The binder covered a largely helical surface of a conjugal transfer protein from Pseudomonadaceae, where aromatic and aliphatic side chains lay beside a loop and several arginines. It was a nanobody (VHH), and its residues are numbered sequentially along the chain, not by an antibody convention. Nothing was measured in the laboratory, so all structures and effects on binding are computational predictions.

Target sequence: MLDLPPSIAYGEIPRQCVVETIQRYQLPPNLLVGVLGQENGRLGTASKNSNGSTDYGPAQVNSSWLTALRPYGVSAKDLQWNACMNLWVSAWIMRRCLNKFNNNAWMAIGCYHTGENPKTDTHVRRMYDYASKIQQKGLRYGPSFQQWLTNPNASNIATK

Starting nanobody: QVQLVEYGGGSVQAGGYLRLSCVASGSIFSITIMGWYRQAPGKERELVASINPFYLTKYADSVKGRFTISRDNAKNTVYLQMNSLKPEDTAVYYCAASTEDNPDPKYWGQGTQVTVSS

Co-folded model of the target and the binder:
């Protein structure tokens, strides 16, 4: 029995899309599955935050990215309802953060979570807490995720 | 620093096909917009096709249905498949790349000549 994040376990994100995402953005697989597991999002979700922003879809991509995404033709509806686009945007953010921090995964996870450098001890603690949770989810889901990625019979017909 | 090198230009009969490729050097290929532009003698350089990091494409009206842009991030390469070529497609074709923060093209290749004879 494979232990996977809900958006993968329920077939919302097509396996081919996940494989292409890892290849296209050159991401560590455990980082990607760790984020999906920690964010615990589902296709179609729009989760309100206390600061007025909204987190969309499987990867819970924050609405603060919409300004940067507008020139590329990516909308809030895409993030909420297009599983592959949600994943590709999450991966694009991760790759931007990895590039910014010279592939230091710990710092890149903080960048992914906040979108900015930490400014207070509270911000720094939240970044470390998030990075620790991502690591824990990567360890939890990593073996099942690797097995799922290599399974030629994996079927996600409902989500493509 | 990003360097772009175009390949695949040449001469072909009207109705023929060519495939251009553009190989990028640099670490930001997968997160930027890649595009093909062309410039015929006496005309302004014009967008032919572009593909963004999310694989969304744009095409000039004059090439829709005939040209297809694609990218292979593992090879740092963008392609332009040109079918049903017309003499009007004769131009120098340039590969272009944006930066990660600005969708406008910043980096340009030296260009490759495409000539379509009737």
């Amino acid at each position: 029995m494979l232990d996977l994040p809900p958006s993968i376990a329920y077939g919302e994100i097509p396996r081919q899309c996940v494989v292409e995402t890892i290849q296209r953005y050159q991401l560590p697989p455990n980082l990607l599955v760790g984020v999906l597991g920690q964010e615990n999002g589902r296709l179609g979700t729009a989760s309100k935050n206390s600061n007025g922003s909204t987190d969309y879809g499987p990867a819970q991509v924050n609405s603060s990215w919409l300004t940067a995404l507008r020139p590329y033709g990516v909308s809030a509806k895409d993030l909420q309802w297009n599983a592959c686009m949600n994943l590709w945007v999450s991966a694009w953010i991760m790759r931007r953060c990895l590039n910014k921090f010279n592939n230091n995964a710990w710092m890149a996870i903080g960048c992914y979570h906040t979108g900015e450098n930490p400014k207070t001890d509270t911000h720094v603690r939240r970044m470390y807490d998030y990075a620790s949770k991502i690591q824990q989810k990567g360890l939890r889901y990593g073996p099942s995720f690797q097995q799922w990625l290599t399974n030629p019979n994996a079927s996600n017909i409902a989500t493509k | 620093q990003v360097q772009l090198v175009e390949y695949g230009g040449g001469s072909v009969q009207a109705g023929g096909y060519l495939r251009l490729s553009c190989v990028a050097s640099g670490s930001i290929f997968s997160i930027t917009i890649m595009g093909w532009y062309r410039q015929a003698p006496g005309k302004e350089r014009e967008l032919v096709a572009s593909i963004n990091p999310f694989y969304l494409t744009k095409y000039a009206d004059s090439v829709k249905g005939r040209f297809t842009i694609s990218r292979d991030n593992a090879k740092n390469t963008v392609y332009l498949q040109m079918n049903s070529l017309k003499p009007e497609d004769t131009a120098v074709y340039y590969c272009a790349a944006s930066t990660e923060d600005n969708p406008d093209p910043k980096y340009w290749g030296q260009g490759t000549q495409v000539t379509v004879s009737s």

At the start, the binder's F54, in CDR2, nestled among target residues L69, Y72, V74, M85, W88, V89 and W92. In CDR1, I31 lay against the target's W92, R95 and R96, while D101 in CDR3 formed a salt bridge with R96. Each mutant was built from the best design so far, called the incumbent, and compared with it.

The mutant S27->T + S30->P + P103->N scored far below the starting design. The two CDR1 serines had only grazed the target, S27 at N99 and S30 at R24, Y25 and R95, while P103 in CDR3 had rested on target P71. No reliable binding mode emerged. Adding one proline and removing another may have disturbed both loops, but the mutations were not tested separately.

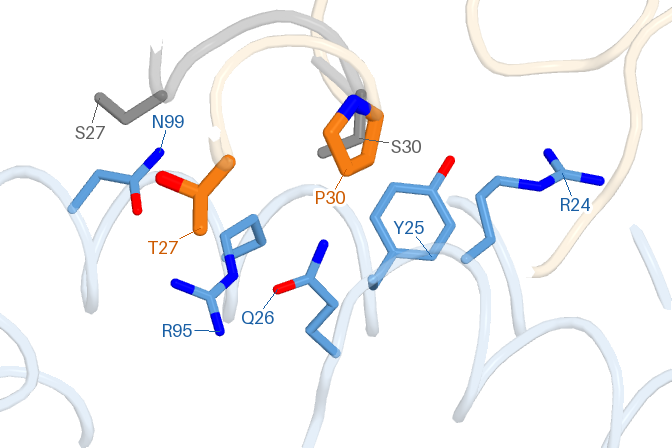
S30->P and S27->T near target R24, Y25, Q26, R95 and N99, with old side chains in gray, new ones in orange and target residues in blue. Only one of the repeated predictions is pictured each time, with dashes for its possible hydrogen bonds; a bond that most other predictions lack is treated as absent in the text.

K106->F, in CDR3, was disfavored by the calculation. The lysine had made no consistent contact with the target, yet the mutant could not be placed with confidence. The contacts did not explain this result.

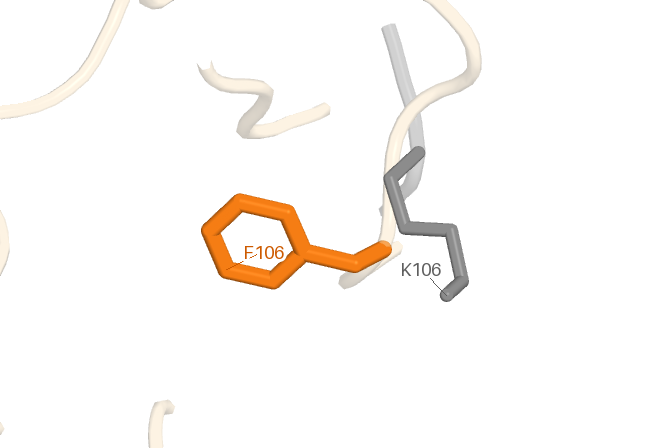
K106->F, with no target residue near enough to be drawn.

F29->Y + N52->I + L56->R scored about level with the incumbent and was not kept. In CDR1, Y29 reached target Q26 and R95, where phenylalanine had made no lasting contact. In CDR2, I52 still lay against target Y72 but could not supply asparagine's hydrogen bond to its backbone. L56 had only brushed the target's loop, whereas R56 hydrogen-bonded to the G73 backbone and formed a salt bridge with D78. The binder also shifted, taking I31 away from target W92 and R95, so gains and losses may have cancelled.

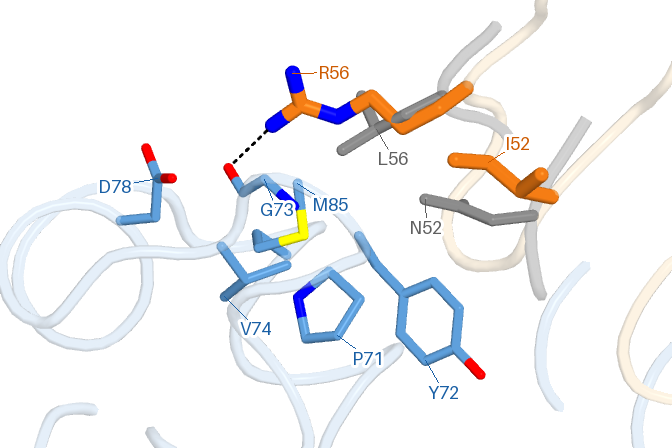
L56->R and N52->I beside target Y72, G73, V74 and D78.

The calculation favored S30->V + Y55->F + L56->G, which became the incumbent. V30 in CDR1 packed against target R95, which serine had scarcely reached; valine plausibly suited the hydrocarbon stem of the arginine. In CDR2, F55 stayed against target R24 without tyrosine's hydrogen bond, and G56 gave up leucine's marginal contacts. The binder's framework residue N73 gained a backbone hydrogen bond to target Q26, while N52 lost its bond to Y72. No single mutation could be credited.

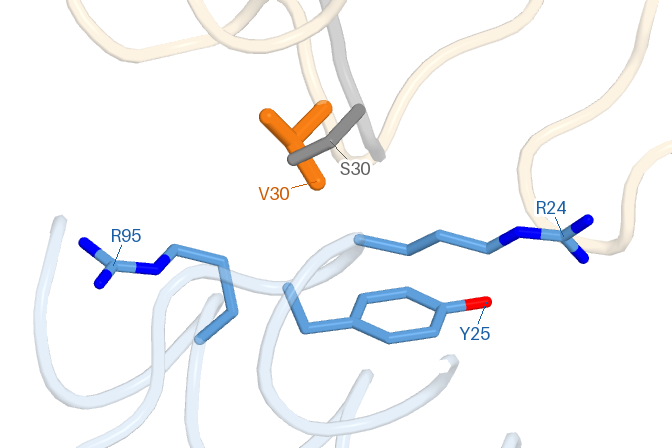
S30->V beside target R24, Y25 and R95.

I28->V, in CDR1, scored far below the new incumbent. Isoleucine had made only glancing contact with target N99, yet removing one methyl group left no dependable pose. So small a contact could not account for the loss, and an effect on the loop's own shape was one possibility.

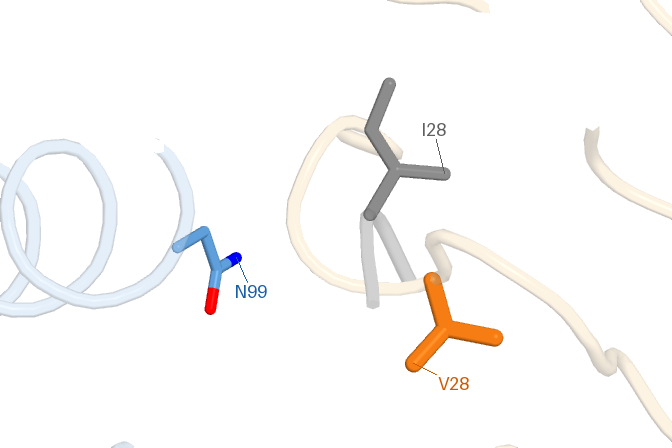
I28->V near target N99, with the mutant overlaid on the earlier pose.

P53->Y + F55->Y + E100->L was strongly disfavored. In CDR2, P53 had fitted against target Y72 and W92 and hydrogen-bonded through its backbone to Y25, while F55 had rested on R24. E100 in CDR3 had contacted target R96, though it also lay near the like-charged E116. The mutant had no credible pose. Tyrosine may have crowded position 53, but the other mutations could also have contributed.

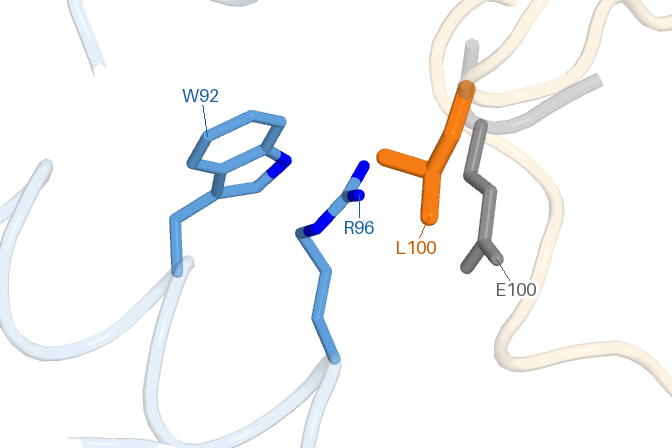
E100->L near target W92 and R96, with the mutant overlaid on the earlier pose.

I28->L + F54->W + D101->E also fell far below the incumbent. It altered the peripheral I28, enlarged the ring at the center of the interface and lengthened the acid that had paired with target R96. The binder's placement became uncertain. The hydrophobic site around F54 may have been too tight for tryptophan, although position 28 had already proved sensitive by itself.

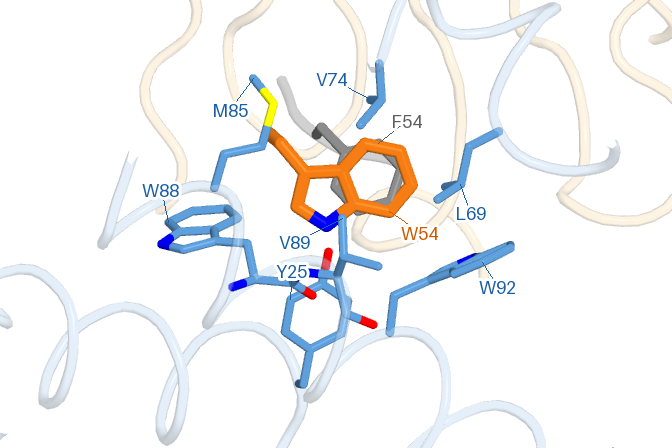
F54->W among target Y25, L69, V74, M85, W88, V89 and W92.

P53->R alone was heavily disfavored by the calculation. A compact nonpolar ring between target Y72 and W92 gave way to a long, charged side chain, and no trustworthy pose remained. Arginine was probably hard to accommodate on this aromatic surface, with the target's own arginines nearby.

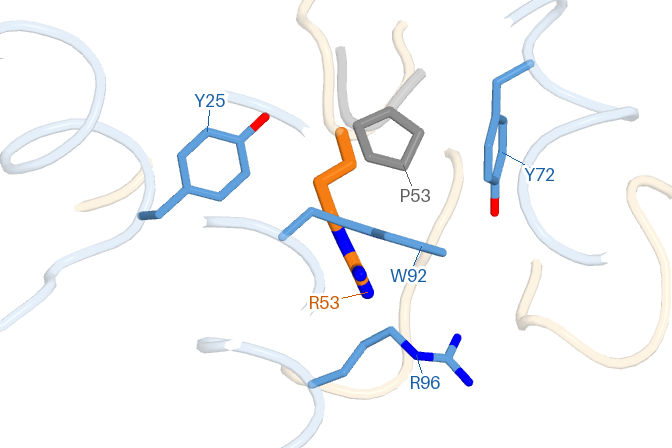
P53->R near target Y25, Y72, W92 and R96, with the mutant overlaid on the earlier pose.

G56->R scored above the incumbent and replaced it. Glycine had offered no steady contact, whereas arginine hydrogen-bonded to the backbone of target G73 and formed a salt bridge with D78. These interactions had appeared in the earlier L56->R combination, but here the mutation stood alone and could take the credit. Arginine seemed to suit this edge of the site because both a backbone partner and an opposite charge lay within its reach.

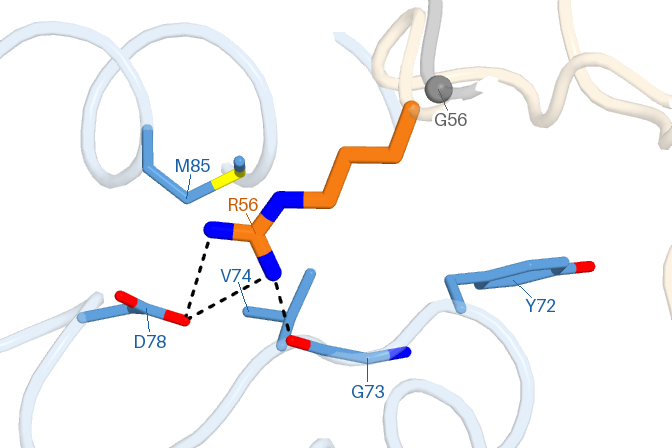
G56->R beside target Y72, G73, V74, D78 and M85.

I28->V + F29->Y + P53->R scored far below the design carrying R56. Y29 again met target Q26 and R95, V28 grazed R24, and R53 lay against Y72 and W92 without proline's backbone bond to Y25. The binder moved, bringing F55 onto target W88 but separating V30 from R95 and I31 from W92. Both V28 and R53 had been disfavored singly, so the result said little about Y29.

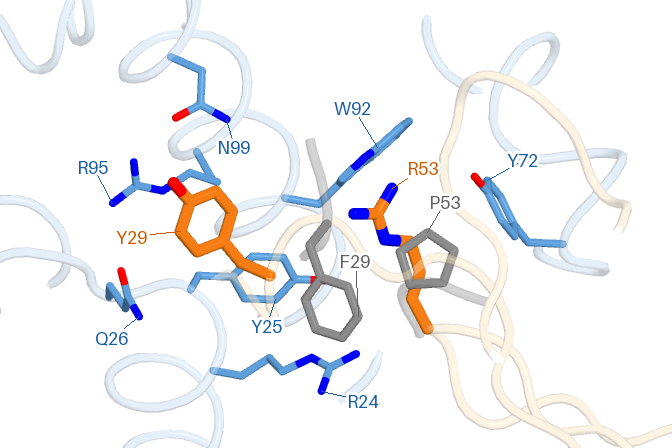
P53->R and F29->Y near target Y25, Q26, Y72, W92 and R95.

The calculation strongly disfavored F29->Y + T32->I + P53->R. Neither F29 nor T32 in CDR1 had held a steady contact, and the mutant gave no convincing pose in which to assess their replacements. Arginine in place of P53, against target Y72 and W92, was again a likely cause.

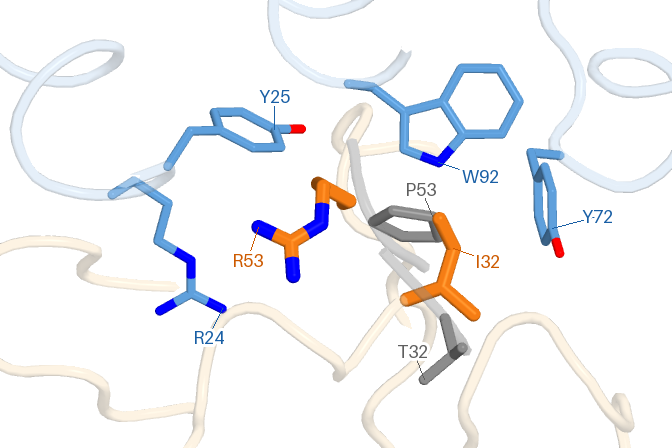
P53->R and T32->I near target R24, Y25, Y72 and W92.

F29->Y + N52->I + P53->R likewise scored far below the incumbent. Besides introducing R53, it removed the amide with which N52 had again been bonding to the target's Y72 backbone. No pose could be assigned reliably, so the separate effects remained unresolved.

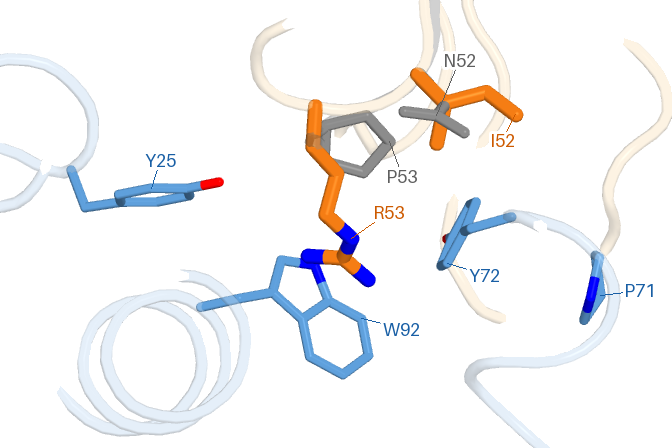
P53->R and N52->I near target Y25, P71, Y72 and W92, with the mutant overlaid on the earlier pose.

P53->R by itself, now in the presence of R56, was again strongly disfavored. Proline's fit against target Y72 and W92 gave way to an uncertain pose, so the salt bridge available at position 56 had not rescued this mutation.

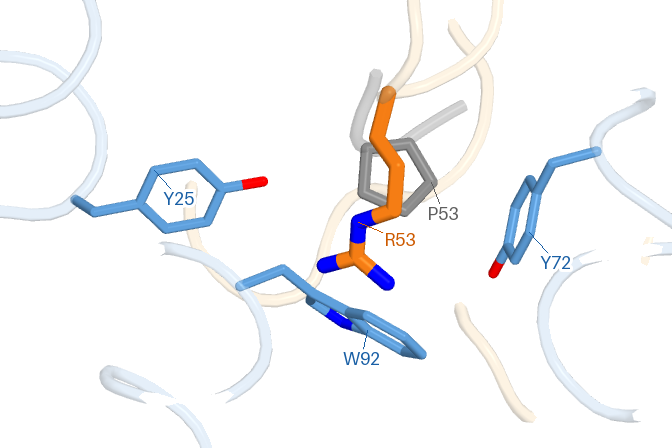
P53->R near target Y25, Y72 and W92.

F29->Y + T32->I + P53->L was favored by the calculation and became the incumbent. The previously idle position 29 now packed against target Y25, Q26 and R95 and hydrogen-bonded to Q26, while I32 reached Y72. L53 stayed against W92, and its backbone bonded to W88 instead of Y25. As the binder shifted, F55 settled on target W88 and framework N73 bonded to E20, while V30 left R95 and I31 left W92. The same combination with R53 had scored far lower, which isolated a preference for leucine over arginine, probably because a moderate nonpolar side chain suited the tryptophan. The gain over the previous incumbent, however, belonged to the three mutations together.

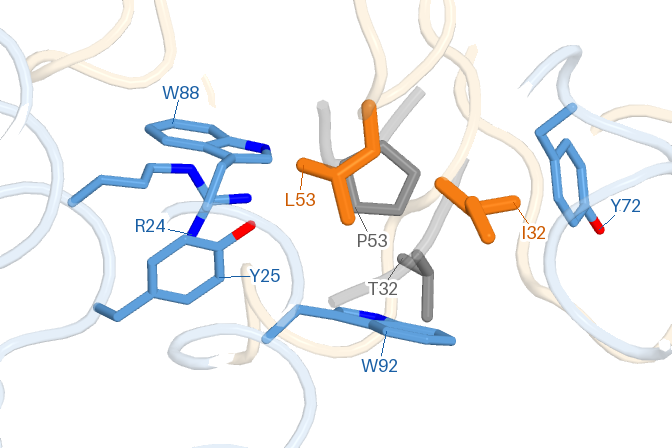
P53->L and T32->I near target R24, Y25, Y72, W88 and W92.

Y29->L + N52->I + F55->G scored far below that design. L29 lay against target R24 instead of Y25, Q26 and R95, I52 lacked the hydrogen bond to the Y72 backbone, and G55 had no ring to cover M85 and W88. L53 also lost its contacts with W88 and W92, and F54 no longer reached L69. New CDR1 contacts with target R24 and W92 apparently did not compensate.

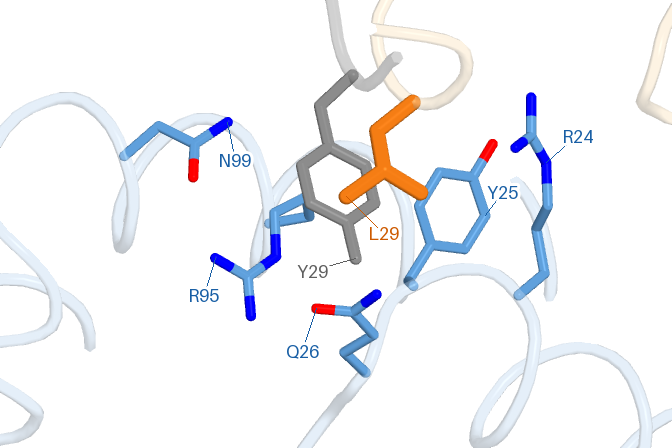
Y29->L near target R24, Y25, Q26, R95 and N99.

The best design overall therefore carried F29->Y + S30->V + T32->I + P53->L + Y55->F + L56->R. It scored far above the starting nanobody, and its interface was predicted with confidence.

Final nanobody: QVQLVEYGGGSVQAGGYLRLSCVASGSIYVIIIMGWYRQAPGKERELVASINLFFRTKYADSVKGRFTISRDNAKNTVYLQMNSLKPEDTAVYYCAASTEDNPDPKYWGQGTQVTVSS

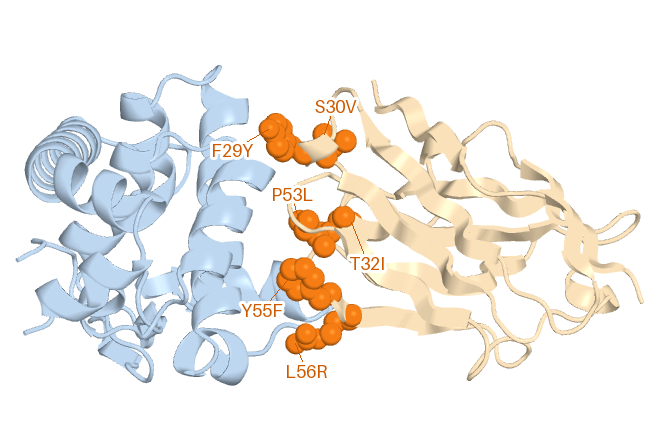
The final complex, with the target in pale blue, the binder in pale orange and side chains differing from the start as orange spheres.

For this target, the predictions favored a hydrophobic CDR2 center: phenylalanine at 54 in the site lined by L69, Y72, V74, M85, W88, V89 and W92, leucine at 53 against W92, and phenylalanine at 55 over M85 and W88. Around it, the preferred binder had tyrosine at 29 against target Q26 and R95, isoleucines at 32 and 33 on Y72, asparagine at 52 bonded to the Y72 backbone, and glutamate at 100 paired with R96. The clearest single gain was arginine at 56, facing target G73 and D78. The predictions argued against arginine at 53, valine at 28 and phenylalanine at 106, each disfavored alone. Tryptophan at 54, glycine at 55, tyrosine at 53 and proline at 30 were also suspect, though they were disfavored only in combinations.